# Shaping a nanobody against a DUF1805 protein

The target is a bacterial DUF1805 domain-containing protein: MACDAYEIPTPNASLLAIRAGSGMLACGYLKIETAEKLGDALAIVTGVGDFEQMLEKPVAAASSAAAALGVRVGMSGREALICMK

The starting nanobody, numbered sequentially along its chain, is: QLQLVETGGGLVKPGGSLRLSCVVSGFNLEFYSMAWVRQAPGKELEWVSSISQILGRIYYEDSVKGRFTISTDNAKNTLYLQMSSLKPEDTAVYYCARSPSSRDIKAADHWGQGTQVTVSS

Backbone model:
């Protein structure tokens, strides 16, 4: 499964996101509340500086749509992407 | 339960080719960073190549670029290393490894038993 990975440099960090087929894994710049309103599957990992770290870090938050696909807080970002593929 | 089994090694003359295979069981290699690592006699482990299918990225150590090609067959849960233009300095035991990171071989959490490649006249 090849995902699309997006990086937007910010003054002090990077906005990072990895899009799977059914949802998205993103860094702390994105808000779960917005994903809830839209019905989007979104999982958040924090403390990440690149895409490899996003796959390694535990999910800190997940939208209801992501949870319906099997995403759980505490699983790795990799596992969350597999759920949302 | 997790198992990585390398095959395809052997004796080959300089300039020859070999294809190494690593059959994986217990996990789906498509979702993990996979690597080839080698150890020449009396030397430290040397990372050779990595692939991340999630991120769509392939990496090679400088001395093998253009000669070696890493690939996968997800249906067979198998990782490959196609080696061409082999040189005596490529002589080593080649290992298949799984790593959380395609750039950090020291983080590898599962290894195969290795397969011997000998390049000699």
């Amino acid at each position: 499964m090849a995902c699309d990975a997006y990086e937007i440099p910010t003054p002090n960090a990077s906005l990072l996101a990895i899009r799977a087929g059914s949802g998205m894994l993103a860094c702390g710049y994105l808000k779960i509340e917005t994903a809830e309103k839209l019905g989007d599957a979104l999982a958040i990992v924090t403390g990440v500086g690149d895409f490899e770290q996003m796959l390694e870090k535990p999910v800190a938050a997940a939208s209801s749509a992501a949870a319906a696909l099997g995403v759980r807080v505490g699983m790795s970002g990799r596992e969350a992407l597999i759920c949302m593929k | 339960q997790l198992q990585l089994v390398e095959t395809g090694g052997g004796l080959v003359k300089p300039g020859g080719s070999l294809r190494l295979s690593c059959v994986v069981s217990g996990f789906n290699l498509e979702f993990y960073s996979m690597a080839w690592v080698r150890q020449a006699p009396g030397k430290e482990l040397e990372w050779v190549s990595s692939i991340s299918q999630i991120l769509g990225r392939i990496y090679y150590e400088d001395s093998v670029k253009g000669r070696f090609t890493i690939s996968t067959d997800n249906a067979k849960n198998t990782l490959y290393l196609q080696m061409s233009s082999l040189k005596p300095e490529d002589t080593a035991v080649y290992y298949c490894a799984r790593s959380p990171s395609s750039r950090d071989i020291k983080a590898a959490d599962h290894w195969g038993q290795g397969t011997q490649v000998t390049v000699s006249s």

Every structure and outcome here is a model's prediction, with nothing measured in a lab.

## CDR1 and the neighboring loops

What happens with F31Y+Y32W, when the binder's F31 lies against target M1 and I82 and both old residues contact target R78? Predicted affinity rises sharply, and this mutant becomes the best design so far. The new rings keep those contacts, including a backbone hydrogen bond from position 31 to R78, and Y31 adds a hydrogen bond to target K85. Its hydroxyl may help, though W32's broader ring could also contribute.

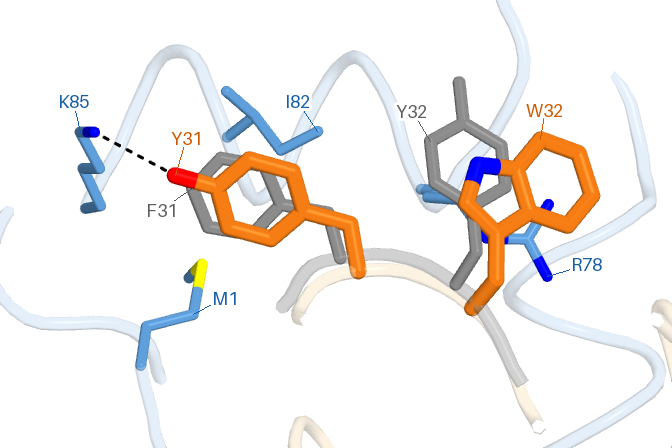
F31Y+Y32W, with old side chains in gray, new ones in orange, and target M1, R78, I82 and K85 in blue. Each close-up shows one of several predicted models, with close polar atoms joined by dashes; the description keeps to bonds found in a majority of the models.

How does Q53V+R103N fare, given that binder Q53 only grazes target M1 and A2, and R103 grazes target E52? It is a large predicted loss. V53 settles against M1 and N103 stays marginal, while Y31 loses its hydrogen bond to target K85, which may be part of the cost.

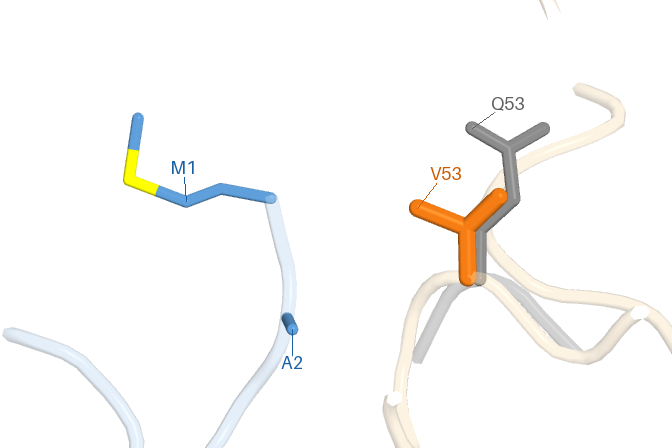
Q53V beside target M1 and A2.

What about S33I, at a serine that hardly reaches target E52? Predicted affinity is higher, and the substitution is kept. I33 rests against E52 and Y31 gains packing on target R78, although binder S101 loses a hydrogen bond to E52. Isoleucine probably covers the glutamate's nonpolar stem better than serine can.

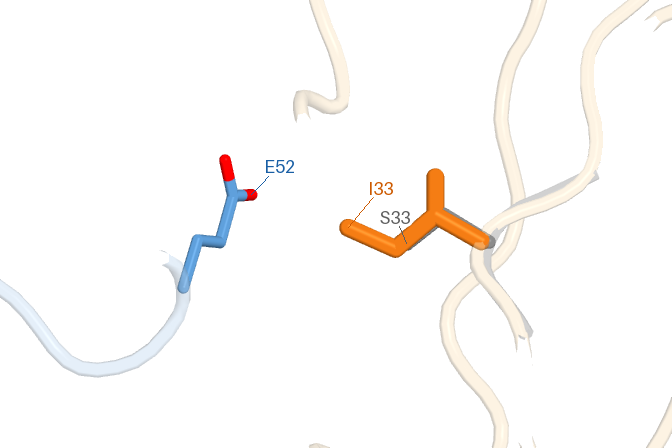
S33I beside target E52.

## Around the target's E52 and R78

Does L29V+S52I matter, when neither old residue holds a consistent contact with the target? The mutant is more likely to bind, by the model, and both substitutions carry forward. V29 remains unengaged, but I52 joins I33 against target E52. That makes S52I the likelier contributor, though it is not tested alone.

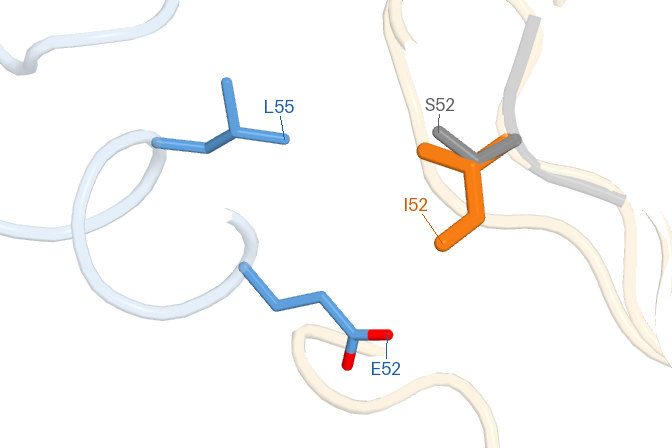
S52I near target E52 and L55.

What does Q53W+S102K do, replacing the glutamine near target M1 and A2 and a serine that hydrogen bonds to target E52 through backbone and side chain? Predicted affinity falls steeply. W53 lies against M1 and A2, but K102 meets E52 without those bonds, and binder E30 loses its bond to M1's backbone. The added packing seems a poor trade for these polar contacts.

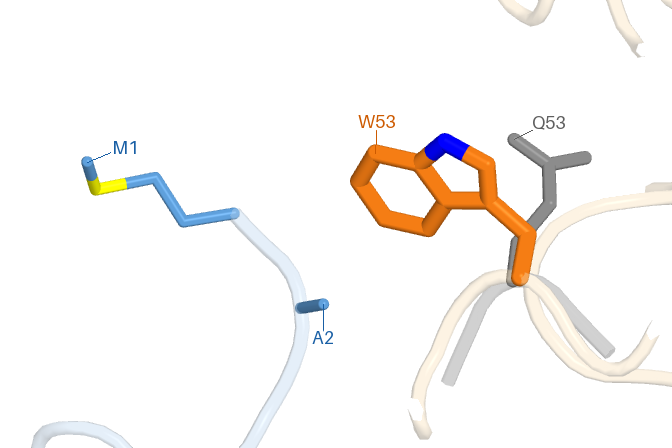
Q53W beside target M1 and A2.

How does I52E play out, putting a charge where the binder's isoleucine leans on target E52? Predicted affinity is much lower. The new glutamate forms a salt bridge with target R78, but positions 33 and 52 both stop packing on target E52, and Y31 loses its bond to target K85. An acid beside another acid plausibly disturbs the whole patch.

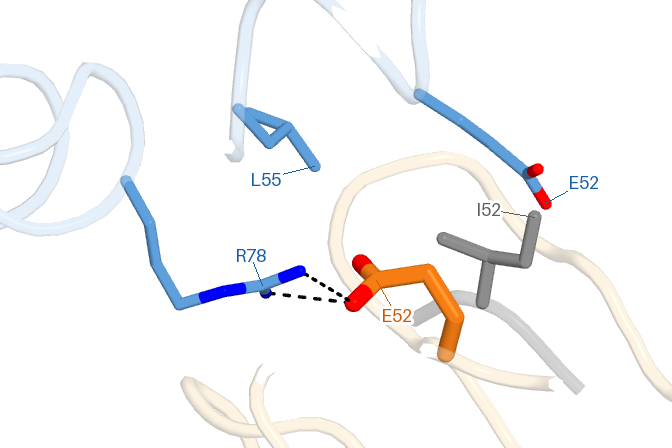
I52E among target E52, L55 and R78.

What if I33K+P100R places positive charges where I33 touches target E52 and P100 touches target E56? The mutant is far less likely to bind, by the model. The nanobody cannot be placed reliably, so no contacts explain the result. The charges look complementary, but the long side chains may not fit, or CDR3 may need proline's stiffness.

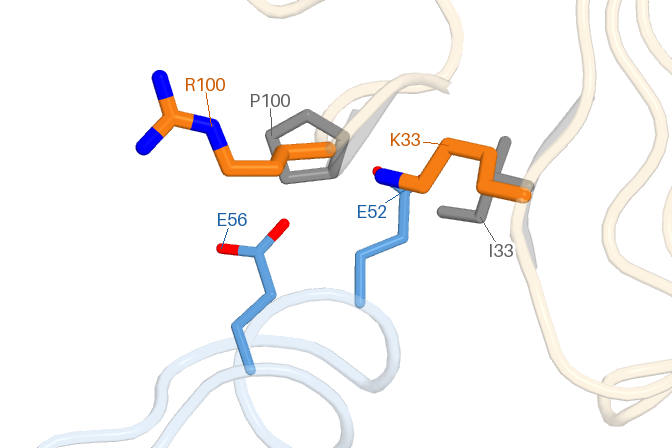
I33K+P100R with target E52 and E56.

And W32D+Q53L, which replaces the ring lying on target R78 and the glutamine skimming target M1 and A2? This brings a large predicted loss. D32 makes a salt bridge with R78, while L53 only brushes A2. The arginine may be better served by an aromatic face than by an opposite charge, although Q53L could share the blame.

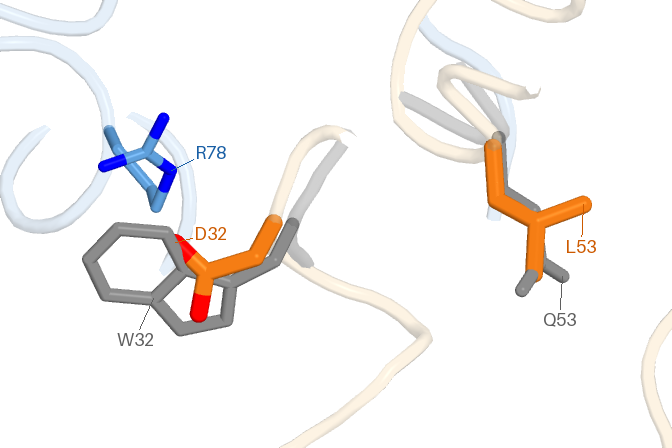
W32D+Q53L with target R78.

## The target's N-terminus and nearby helices

What comes of I54V+S101T, where I54 touches target L55 and bonds backbone to backbone with target C3, and S101 grazes target E52? Predicted affinity falls. V54 keeps the hydrogen bond and packs against C3 but no longer reaches target L55, while T101 remains peripheral. The shorter reach of valine is a plausible cause.

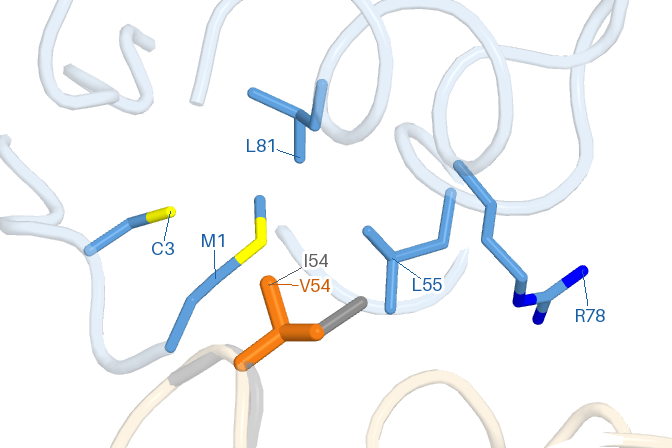
I54V among target M1, C3, L55, R78 and L81.

How about Y31V+S101Y, changing the tyrosine that contacts target M1, R78, I82 and K85, along with the serine at the edge of target E52? Predicted affinity is lower. V31 retains R78 and I82 but gives up M1 and the K85 hydrogen bond. Y101 gains packing on target E52 and Q53, apparently too little to compensate.

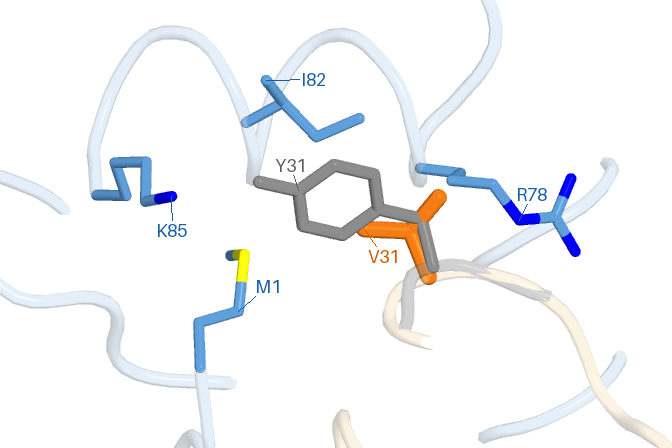
Y31V among target M1, R78, I82 and K85.

What does I52D do, with a shorter acid replacing the isoleucine against target E52? It is a predicted loss against the best design so far, though milder than with glutamate. D52 also pairs with target R78, and again I33 leaves target E52 and Y31 loses its bond to target K85. Both acids suggest that nonpolar packing is worth more here than a salt bridge.

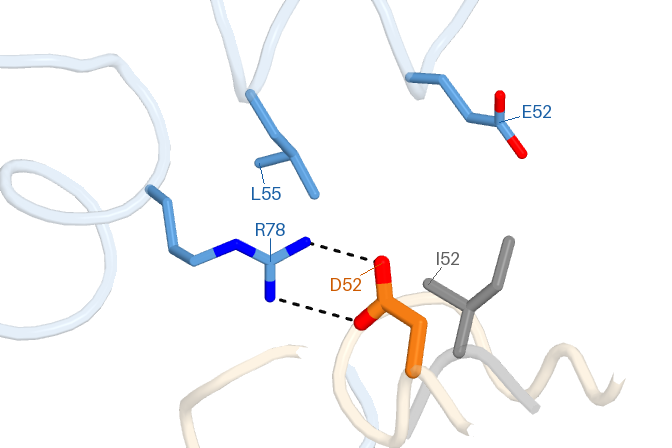
I52D among target E52, L55 and R78.

What happens when Y31W enlarges the ring that sits on target M1, R78 and I82 and hydrogen bonds to target K85? The mutant is less likely to bind, by the model. W31 lies against R78, I82 and K85, but the M1 contact and the K85 bond are gone. Tyrosine's shape and hydroxyl seem to matter more than sheer size.

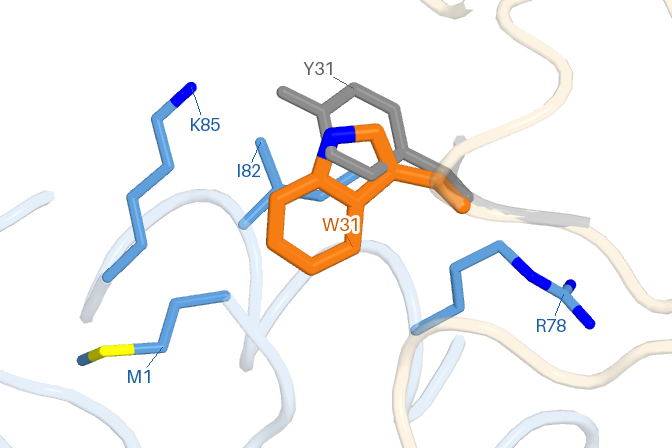
Y31W among target M1, R78, I82 and K85.

## CDR2 and the target's I18 and F51

How does L55D+Y59F fare, when binder L55 nestles against target I18 and F51, and Y59 just reaches target E52? Predicted affinity drops sharply. The model finds no dependable arrangement for the complex, leaving no new contacts to read. Burying aspartate against two hydrophobic residues would probably be costly, though its effect cannot be separated from that of Y59F.

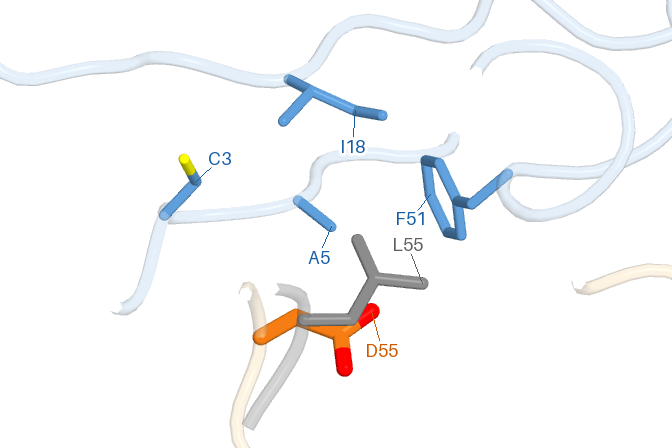
L55D near target C3, A5, I18 and F51, with the mutant laid onto the earlier design's pose.

What about I33Q+L55D, which alters the binder's contact with target E52 as well as that with target I18 and F51? Predicted affinity is far lower. The nanobody adopts a different pose, with D55 against target R72 and hydrogen bonded to the backbone of target V73, and Q33 skimming target A60 and V73. Removing two hydrophobic side chains may leave too little to hold the original placement.

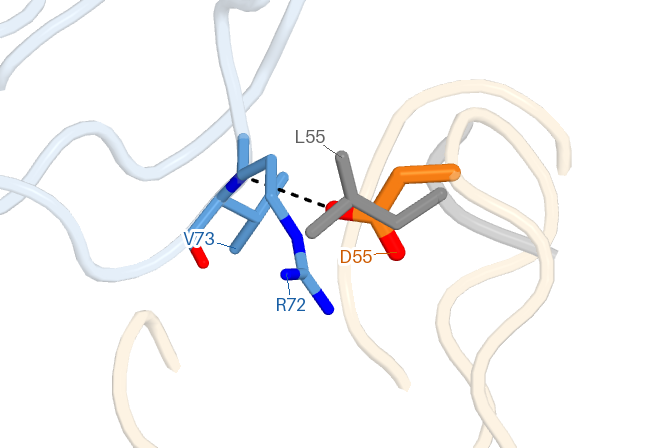
L55D near target R72 and V73, with the old binder laid onto the new pose.

## CDR1 against the target's R78 and M1

What does W32Y do, restoring the original tyrosine where tryptophan covers target R78? Predicted affinity is about the same, and W32 stays. Y32 covers R78 too, so either ring seems adequate. This hints that the earlier gain from F31Y+Y32W owes more to position 31.

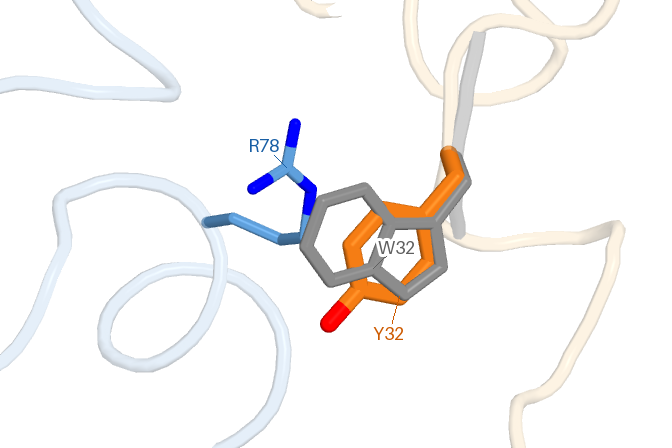
W32Y beside target R78.

What follows from E30M+Q53R, when E30 hydrogen bonds to the backbone of target M1 and binder Q53 sits loosely by target M1 and A2? Predicted affinity falls. M30 trades the bond for packing on M1, R53 scarcely meets A2, and binder I54 shifts from target L55 to L81. The missing bond may matter, but neither substitution is isolated.

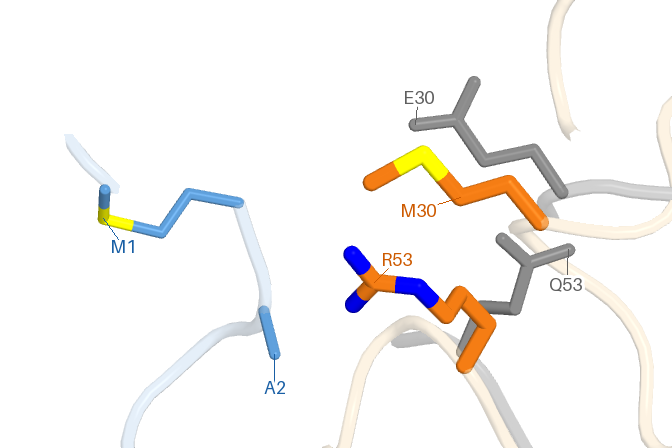
E30M+Q53R beside target M1 and A2.

## The whole interface

The best design overall carries L29V+F31Y+Y32W+S33I+S52I, with a confidently modelled interface and much higher predicted affinity than the start. Its sequence is: QLQLVETGGGLVKPGGSLRLSCVVSGFNVEYWIMAWVRQAPGKELEWVSSIIQILGRIYYEDSVKGRFTISTDNAKNTLYLQMSSLKPEDTAVYYCARSPSSRDIKAADHWGQGTQVTVSS

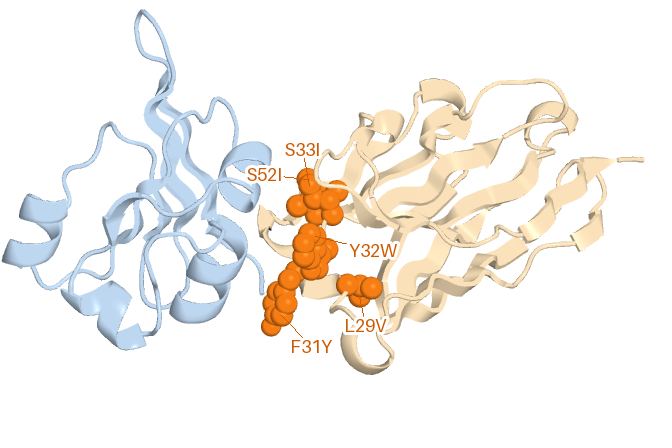
The final complex, with the target in pale blue, the binder in pale orange and the side chains that differ from the start as orange spheres.

In CDR1, the predictions favor tyrosine at 31, spanning target M1, R78 and I82 while bonding to K85, and tryptophan or tyrosine at 32 over target R78. Around target E52, they favor isoleucines at binder positions 33 and 52, with S102 supplying hydrogen bonds.

Paired substitutions give less direct support for keeping the binder's E30 bonded to target M1, its I54 against target C3 and L55, its L55 on target I18 and F51, and its P100 on target E56.

The predictions disfavor acids at binder position 52 and probably at 32 and 55, tryptophan at 31, and positive charges placed together at 33 and 100. Every mutant that changes binder Q53 also loses, though always alongside another substitution. Even at its charged residues, this target appears to prefer close packing and well-placed hydrogen bonds over new salt bridges.